# Antibody Fv mutations against archaeal ribosomal protein uL29

The helical site on archaeal large ribosomal subunit protein uL29 mixes methionine, leucine and valine with lysine, arginine and glutamate. A binder must cover the nonpolar surface without burying unpaired charges. All structures here are predicted, and each reported effect rests on a computed assessment of the interface, not a measurement.

Target sequence: MAILRSKEIRDKKMKARESSMIDLKRELAKLNSQKASGRIPENSGKIREIRRTVARILTINKEEVTSK

Starting Fv: VH: QVQLPESGPRLVKPSETLSLTCSVSGESISSRRYYWTWIRQHPGKGLEWIGNILSSGRTSYSPSLKTRLTISIDTSKNQFYLRLNSATAADTAVYYCARYLLGYSSENDINFALDVWGQGTTVTVSS VL: DIVMTQSPLSLPVTPGEPASISCRSSQSVTVFGVFSFLDWYLQKPGQSPQLLIYLASNRFSGVPDRFSGSGSGTYFTLKISRVEAEDVGVYYCMQSVGKTYTFGQGTKVEIK

The predicted pose of the binder on its target:
Amino acid sequence: MAILRSKEIRDKKMKARESSMIDLKRELAKLNSQKASGRIPENSGKIREIRRTVARILTINKEEVTSK
Amino acid sequence: QVQLPESGPRLVKPSETLSLTCSVSGESISSRRYYWTWIRQHPGKGLEWIGNILSSGRTSYSPSLKTRLTISIDTSKNQFYLRLNSATAADTAVYYCARYLLGYSSENDINFALDVWGQGTTVTVSS
Amino acid sequence: DIVMTQSPLSLPVTPGEPASISCRSSQSVTVFGVFSFLDWYLQKPGQSPQLLIYLASNRFSGVPDRFSGSGSGTYFTLKISRVEAEDVGVYYCMQSVGKTYTFGQGTKVEIK
């Protein structure tokens, strides 16, 4: 669930992007909480990929806003 | 390190065109990760966003300047430009170029901000 | 166009004490209900502006942890937990949620 490519994001409707974003933010908060509690996350790469996916969704929305 | 020096005439006569160049070094202006930005600051006043340009040439302009404003880009020279027609004394300001980072940086963070600024160049519009 | 209003416009401070600056937008600068395109910049005397906070609450690389940002929607706050002499300058909020961007008027922070 953590990885969406730019093409996949562009194909999604705004509501689907919003739902994906809410899920990604929830997952990131959970993983960050686990990291802060002193657990060495086996999933440090997962946190990074979620951040990259969030950035891709935000970037695509910004590109669409700018192109209007 | 990325640097964004501004250059151009320091004195512009009223009704003439204010023209500035931002020379980007340490990074390719063709990168889709950035918008290239002009900002100005009037004497003793705050910051005013002028506009952005993408490497594709697409622009966004401040509504208050839009009718006089052209921002352009030359990827072969790694430069982008500001032209403001019909200059008046109200255009006297320090002009900055900057870059607006889109999304994920090389760090572990999400960015959407003006992360690198030029040093600024003062332009005076006076007869 | 989105108007950004800062308060106060002038903030004299005593070193070691906390400081707080607010920024209010005429329209929401938050997307997906969770991400606010609201930045904070500091312009120290004689310098170009520098980024402090992006997406409302994230400190830029190298920014001391005494700086913190919060808020969502139309109301945002920058806090300095213990002001130091090097923190003097003009603080600006900026929204970049839409096609056009706008700065607040600036808040001048100086030692009293």

Numbering is sequential along each chain. Antibody residues are marked VH or VL; unmarked residues belong to the target. Each variant is built on, and compared with, the running best, initially the starting Fv.

## VH Ile110 to Asp; VL Phe32 to Gln and Phe35 to Gln

VH Ile110 contacts Arg51, Val54 and Ala55, while both VL phenylalanines cover Met21 and Leu58. Predicted binding falls far below the running best, with no reliable pose. Polar replacements probably cover this nonpolar surface poorly.

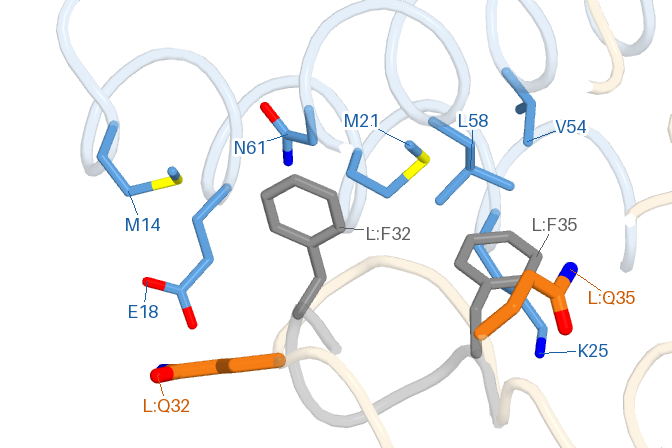
VL Phe32 to Gln and Phe35 to Gln, overlaid on the earlier pose near Met21 and Leu58 (old side chains gray, new orange, target blue). Each close-up shows one of several predicted models, with close polar atoms joined by dashes; only those that persist from model to model count as bonds in the text.

## VH Tyr35 to Val and Tyr104 to Ser

VH Tyr35 touches Lys62 and hydrogen-bonds to Thr66; VH Tyr104 rests on Arg52. The changes seem to do little in the model and are not retained. VH Val35 only grazes Thr66, but new contacts may compensate, including a backbone hydrogen bond from VH Ser104 to Thr59.

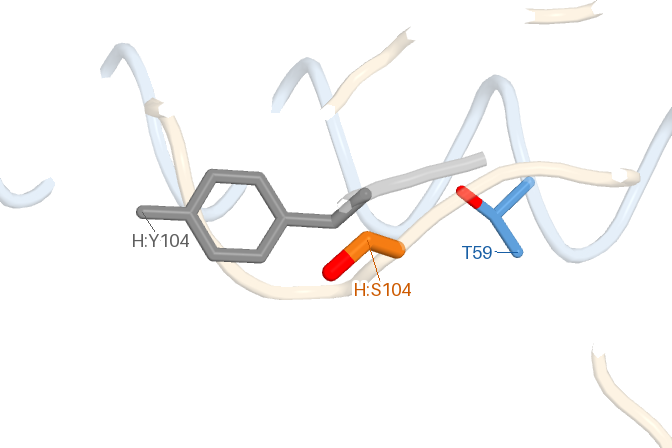
VH Tyr104 to Ser near Thr59, with the old binder overlaid on the new pose.

## VH Tyr104 to Arg and Ile110 to Lys; VL Tyr101 to Lys

The original residues meet Arg52, Arg51 and Lys62, respectively. Predicted affinity decreases sharply, and no dependable pose emerges. Three added positive charges are plausibly repelled by these basic neighbors.

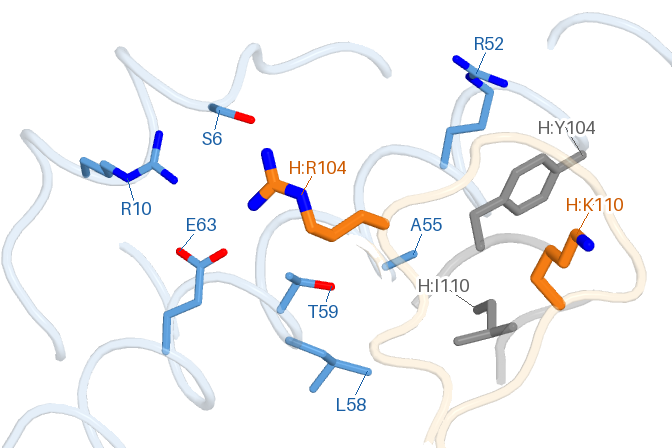
VH Tyr104 to Arg and Ile110 to Lys, overlaid on the earlier pose near Arg52 and Ala55.

## VH Tyr100 to Arg and Leu102 to Trp; VL Phe32 to Trp

Both VH residues contact Lys62, and VL Phe32 nestles among Met21, Ile57 and Leu58. Modelled binding greatly underperforms the running best, and placement is uncertain. Repulsion from Lys62 or crowding by either tryptophan could be responsible.

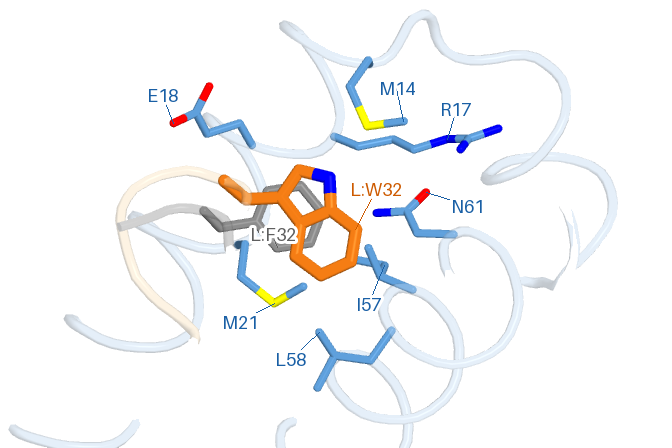
VL Phe32 to Trp near Met21, Ile57 and Leu58.

## VH Phe112 to Trp; VL Phe32 to Trp

VH Phe112 lies against Leu58, Thr59 and Lys62; VL Phe32 also touches Leu58. The enlargements seem to hurt badly, leaving no credible predicted pose. One or both indoles may be too bulky.

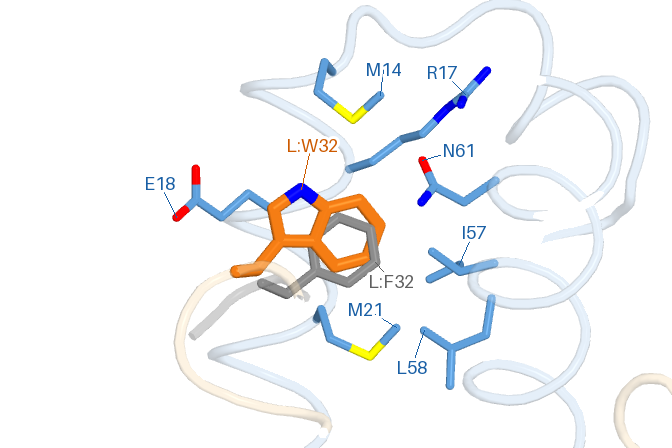
VL Phe32 to Trp beside Arg17, Met21 and Leu58.

## VH Tyr35 to Arg and Phe112 to Ser

Both aromatic residues contact Lys62, and VH Phe112 also covers Leu58. Computed affinity drops steeply, without a trustworthy pose. Arginine may repel Lys62, while serine probably leaves Leu58 poorly covered.

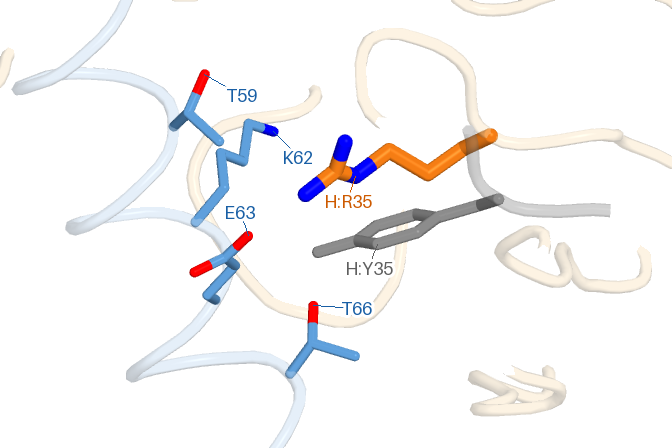
VH Tyr35 to Arg near Lys62 and Thr66.

## VH Tyr35 to Asp; VL Phe32 to Trp and Lys99 to Arg

VH Tyr35 hydrogen-bonds to Thr66 and VL Lys99 to the Lys68 backbone; VL Phe32 covers Met21. Predicted binding trails the running best by far, with the pose unresolved. VL Trp32 recurs in three poor variants, suggesting crowding, but is never tested alone.

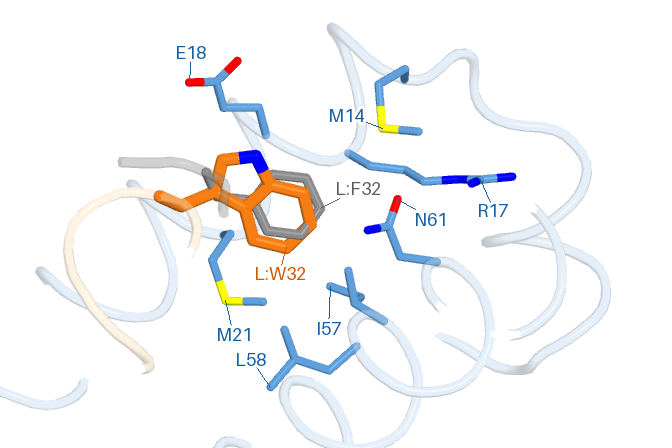
VL Phe32 to Trp near Met21, Ile57 and Asn61.

## VH Leu102 to Tyr, Gly103 to Ala and Tyr104 to His

VH Leu102 contacts Lys62, VH Gly103 grazes Ala55 and Thr59, and VH Tyr104 meets Arg52. The changes appear neutral in the model and are not kept. VH Tyr102 adds contacts with Thr59 and Glu63, and VH His104 moves to Ala55. Losing the hydrogen bond from VL Tyr101 to Lys62 may offset these gains.

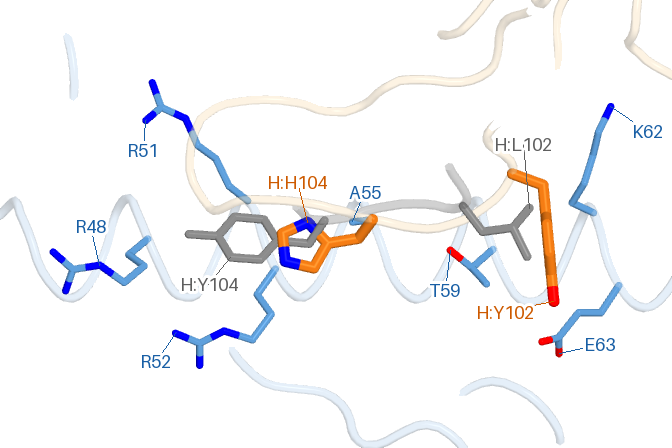
VH Leu102 to Tyr and Tyr104 to His near Ala55, Thr59 and Lys62.

## VH Asn108 to Glu; VL Val97 to Leu

VH Asn108 brushes Arg48 and Arg51; VL Val97 brushes Lys62 and Val65. Predicted affinity increases, making this the running best. The longer VL Leu97 reaches Val65, and VH Tyr100 gains a hydrogen bond to Lys62. VH Glu108 makes no stable contact, so any contribution may come from longer-range attraction to the arginines.

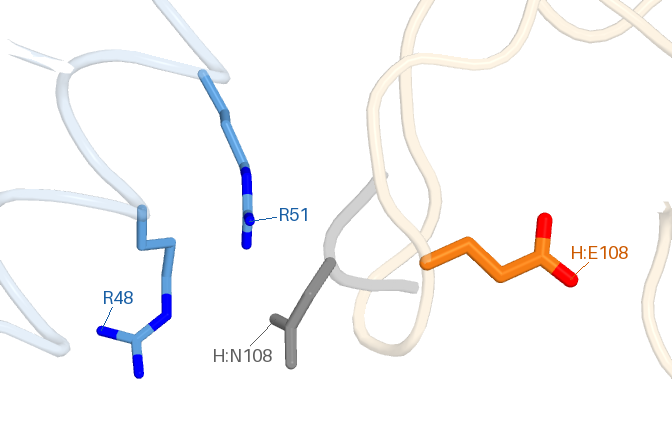
VH Asn108 to Glu near Arg48 and Arg51.

## VH Ser60 to Asn; VL Val31 to Ile

VH Ser60 has no persistent contact, and VL Val31 skims Leu58 and Asn61. Modelled binding underperforms the running best. VL Ile31 settles against Leu58 and VH Asn60 grazes Thr66, but hydrogen bonds are both lost and gained elsewhere, leaving no clear cause.

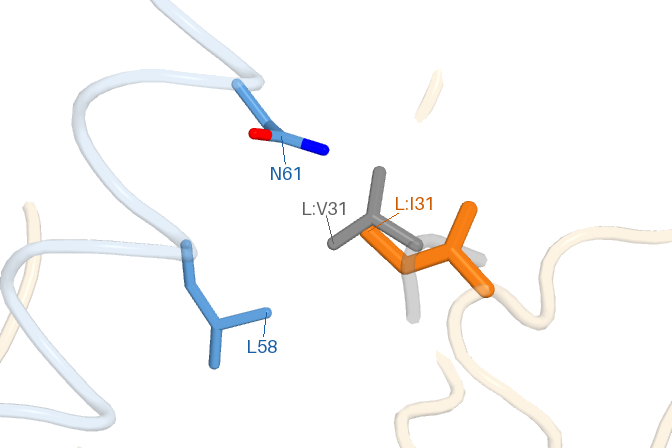
VL Val31 to Ile near Leu58 and Asn61.

## VH Tyr104 to Leu; VL Ser96 to Tyr

VH Tyr104 covers Arg52 and Ala55; the VL Ser96 backbone hydrogen-bonds to Lys62. The pair seems to hurt severely, with no reliable predicted pose. Since VH position 104 tolerated serine and histidine, crowding by VL Tyr96 is the likelier cause.

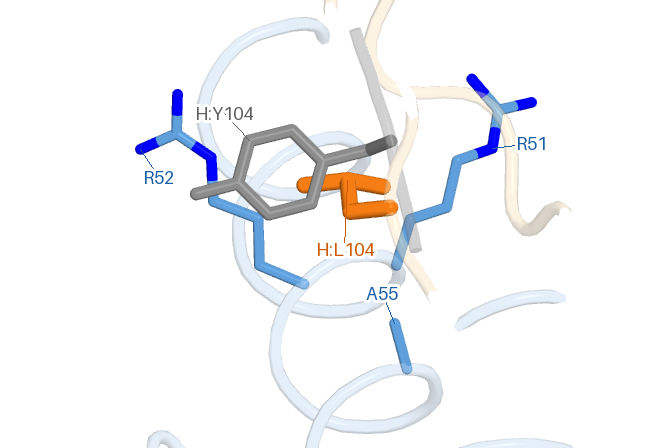
VH Tyr104 to Leu near Arg52 and Ala55.

## VL Val34 to Thr, Phe35 to Arg and Tyr101 to Asn

VL Val34 touches Lys25, VL Phe35 covers Met21, Val54 and Leu58, and VL Tyr101 meets Lys62. Expected affinity decreases markedly, and placement is uncertain. Putting a charge against the nonpolar patch is probably costly.

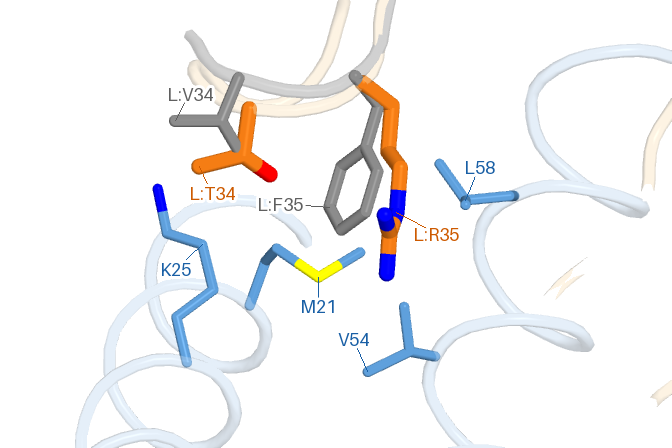
VL Phe35 to Arg and Val34 to Thr, overlaid on the earlier pose near Met21, Lys25 and Leu58.

## VH Ser106 to Pro; VL Phe32 to Tyr and Gly33 to Lys

Only VL Phe32 makes steady contacts, including Arg17, Met21 and Leu58. Predicted binding outperforms the running best, and all three mutations carry forward. VL Tyr32 preserves the ring's packing and hydrogen-bonds to Arg17, while VL Lys33 forms a salt bridge with Glu18. Both plausibly help by pairing with charges bordering the patch. VH Pro106 has no stable contact.

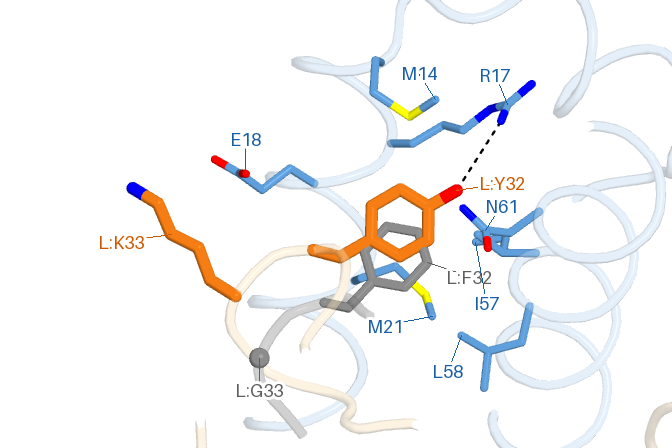
VL Phe32 to Tyr and Gly33 to Lys near Arg17, Glu18 and Met21.

## VH Arg58 to Pro and Tyr104 to Trp; VL Phe37 to Pro

VH Arg58 grazes Thr66 and Ser67, VH Tyr104 meets Arg52, and VL Phe37 covers Leu58 and Lys62. The changes seem to hurt predicted binding. VH Trp104 adds Arg48 and Ala55 contacts, but neither proline holds the target. Losing the VL ring may outweigh the gain.

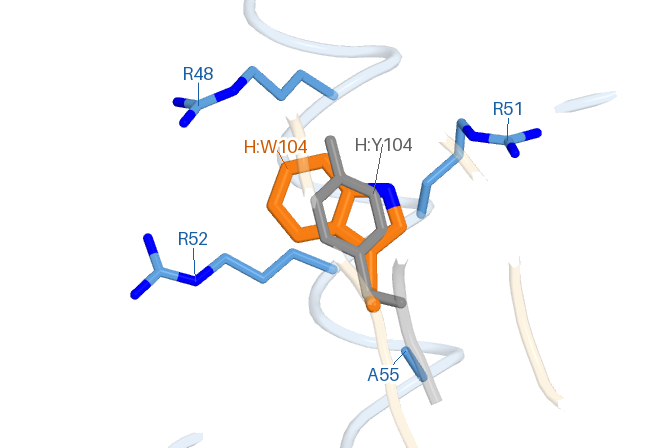
VH Tyr104 to Trp near Arg48, Arg52 and Ala55.

## VH Leu102 to Thr; VL Phe35 to Ser

VH Leu102 contacts Lys62; VL Phe35 spans Met21, Lys25, Val54 and Leu58. Computed affinity falls sharply. The pose shifts: VL Ser35 hydrogen-bonds to Asn61, VH Thr102 merely brushes Thr59, and VL Tyr32 loses its bond to Arg17. The new polar contacts apparently cannot replace the lost packing.

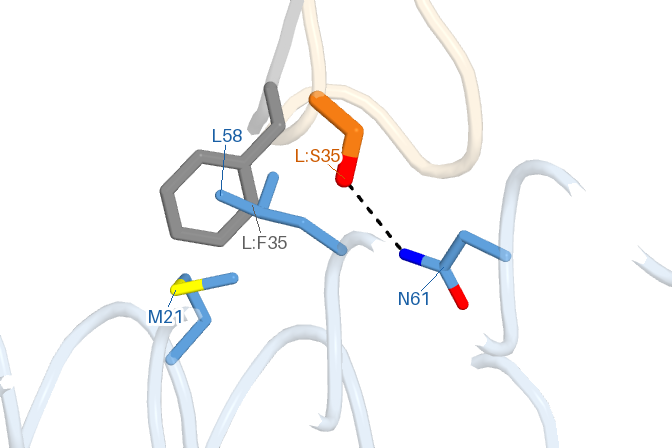
VL Phe35 to Ser near Met21, Leu58 and Asn61, with the old binder overlaid on the new pose.

## VL Val34 to Trp and Leu55 to Ile

VL Val34 contacts Met21 and Ile22 and hydrogen-bonds through its backbone to Lys25; VL Leu55 skims Leu58. Predicted binding falls short of the running best. VL Trp34 keeps the packing but loses that bond, and VL Ile55 loses contact. The Arg17 hydrogen bond also disappears, suggesting that the indole displaces the loop.

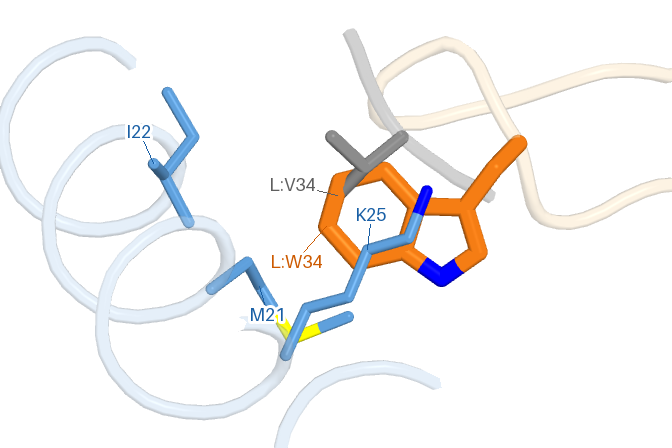
VL Val34 to Trp near Met21, Ile22 and Lys25.

## VH Phe112 to Leu; VL Phe37 to Trp and Tyr54 to Arg

Both phenylalanines contact Leu58 and Lys62; framework residue VL Tyr54 has no steady contact. The changes seem to help in the model, giving a new running best. VL Trp37 keeps its packing and hydrogen-bonds to Asn61. The smaller VH Leu112 still covers Leu58 and may make room for it. VL Arg54 sits near the like-charged Arg51, so it may simply be tolerated.

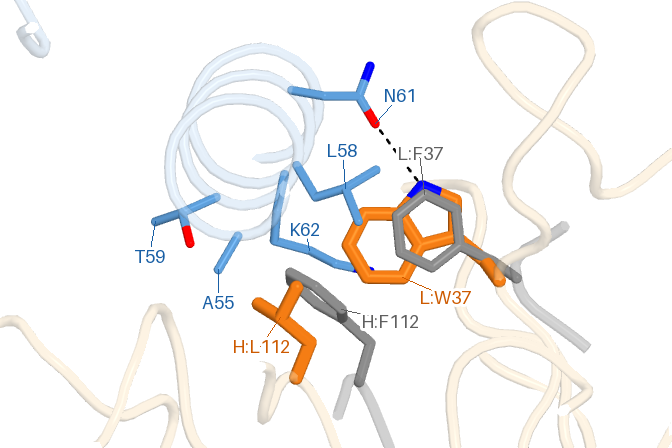
VH Phe112 to Leu and VL Phe37 to Trp near Leu58, Asn61 and Lys62.

## VH Tyr104 to Phe; VL Gly98 to Pro

VH Tyr104 covers Arg52 and Ala55; VL Gly98 grazes Val65. Predicted affinity decreases. VH Phe104 adds Arg56, and VL Pro98 gains contacts with Lys62, Val65 and Thr66. However, VL Ser96 loses a hydrogen bond to Lys62, perhaps because proline constrains the loop.

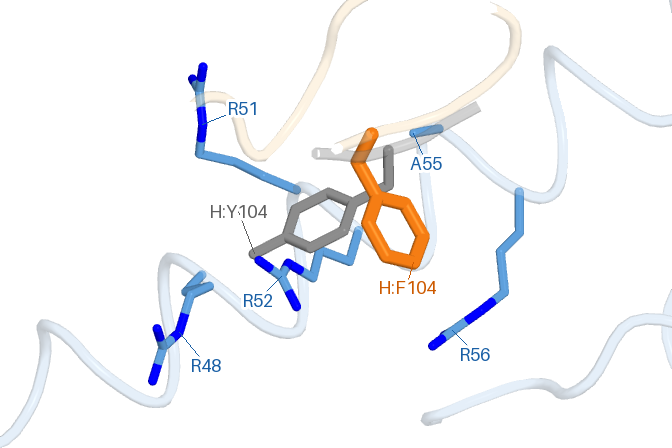
VH Tyr104 to Phe near Arg52, Ala55 and Arg56.

## The resulting design

The best design carries VH Pro106, Glu108 and Leu112 with VL Tyr32, Lys33, Trp37, Arg54 and Leu97. Its interface is confidently modelled, and its predicted binding far exceeds that of the starting Fv.

Final Fv: VH: QVQLPESGPRLVKPSETLSLTCSVSGESISSRRYYWTWIRQHPGKGLEWIGNILSSGRTSYSPSLKTRLTISIDTSKNQFYLRLNSATAADTAVYYCARYLLGYSPEEDINLALDVWGQGTTVTVSS VL: DIVMTQSPLSLPVTPGEPASISCRSSQSVTVYKVFSWLDWYLQKPGQSPQLLIRLASNRFSGVPDRFSGSGSGTYFTLKISRVEAEDVGVYYCMQSLGKTYTFGQGTKVEIK

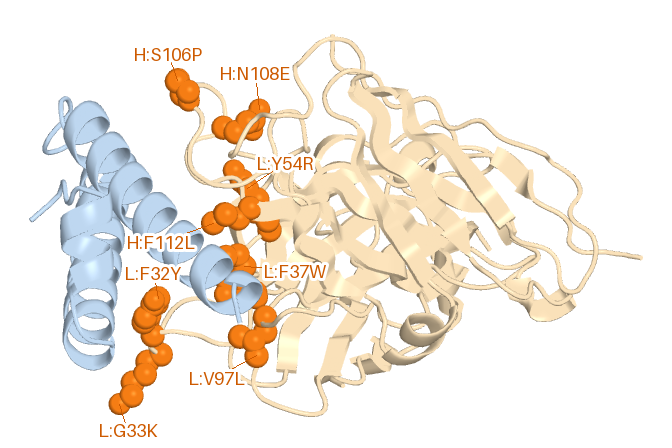
The final complex, with the target pale blue, the binder pale orange and mutated side chains as orange spheres.

## What the predictions favor

The predictions favor nonpolar coverage of Met21, Val54, Ala55 and Leu58. Aromatic rings at VL 32, 35 and 37 and aliphatic side chains at VH 110 and 112 supply it, with a compact valine at VL 34.

Around this patch, they favor matched polar partners: VL Tyr32 for Arg17, VL Lys33 beside Glu18, VL Trp37 for Asn61 and VH Asp109 for Arg51. Lys62 is held by packing from VH Tyr100 and Leu102 and hydrogen bonds from the small VL Ser96. VH Tyr35 and Tyr104 appear more replaceable.

They disfavor charged or small polar residues on the nonpolar patch, tryptophan at VL 32, VL 34 or VH 112, and generally positive charge facing Arg51, Arg52 or Lys62, although VL Arg54 is tolerated. Every variant combines mutations, so these position-specific preferences remain inferences.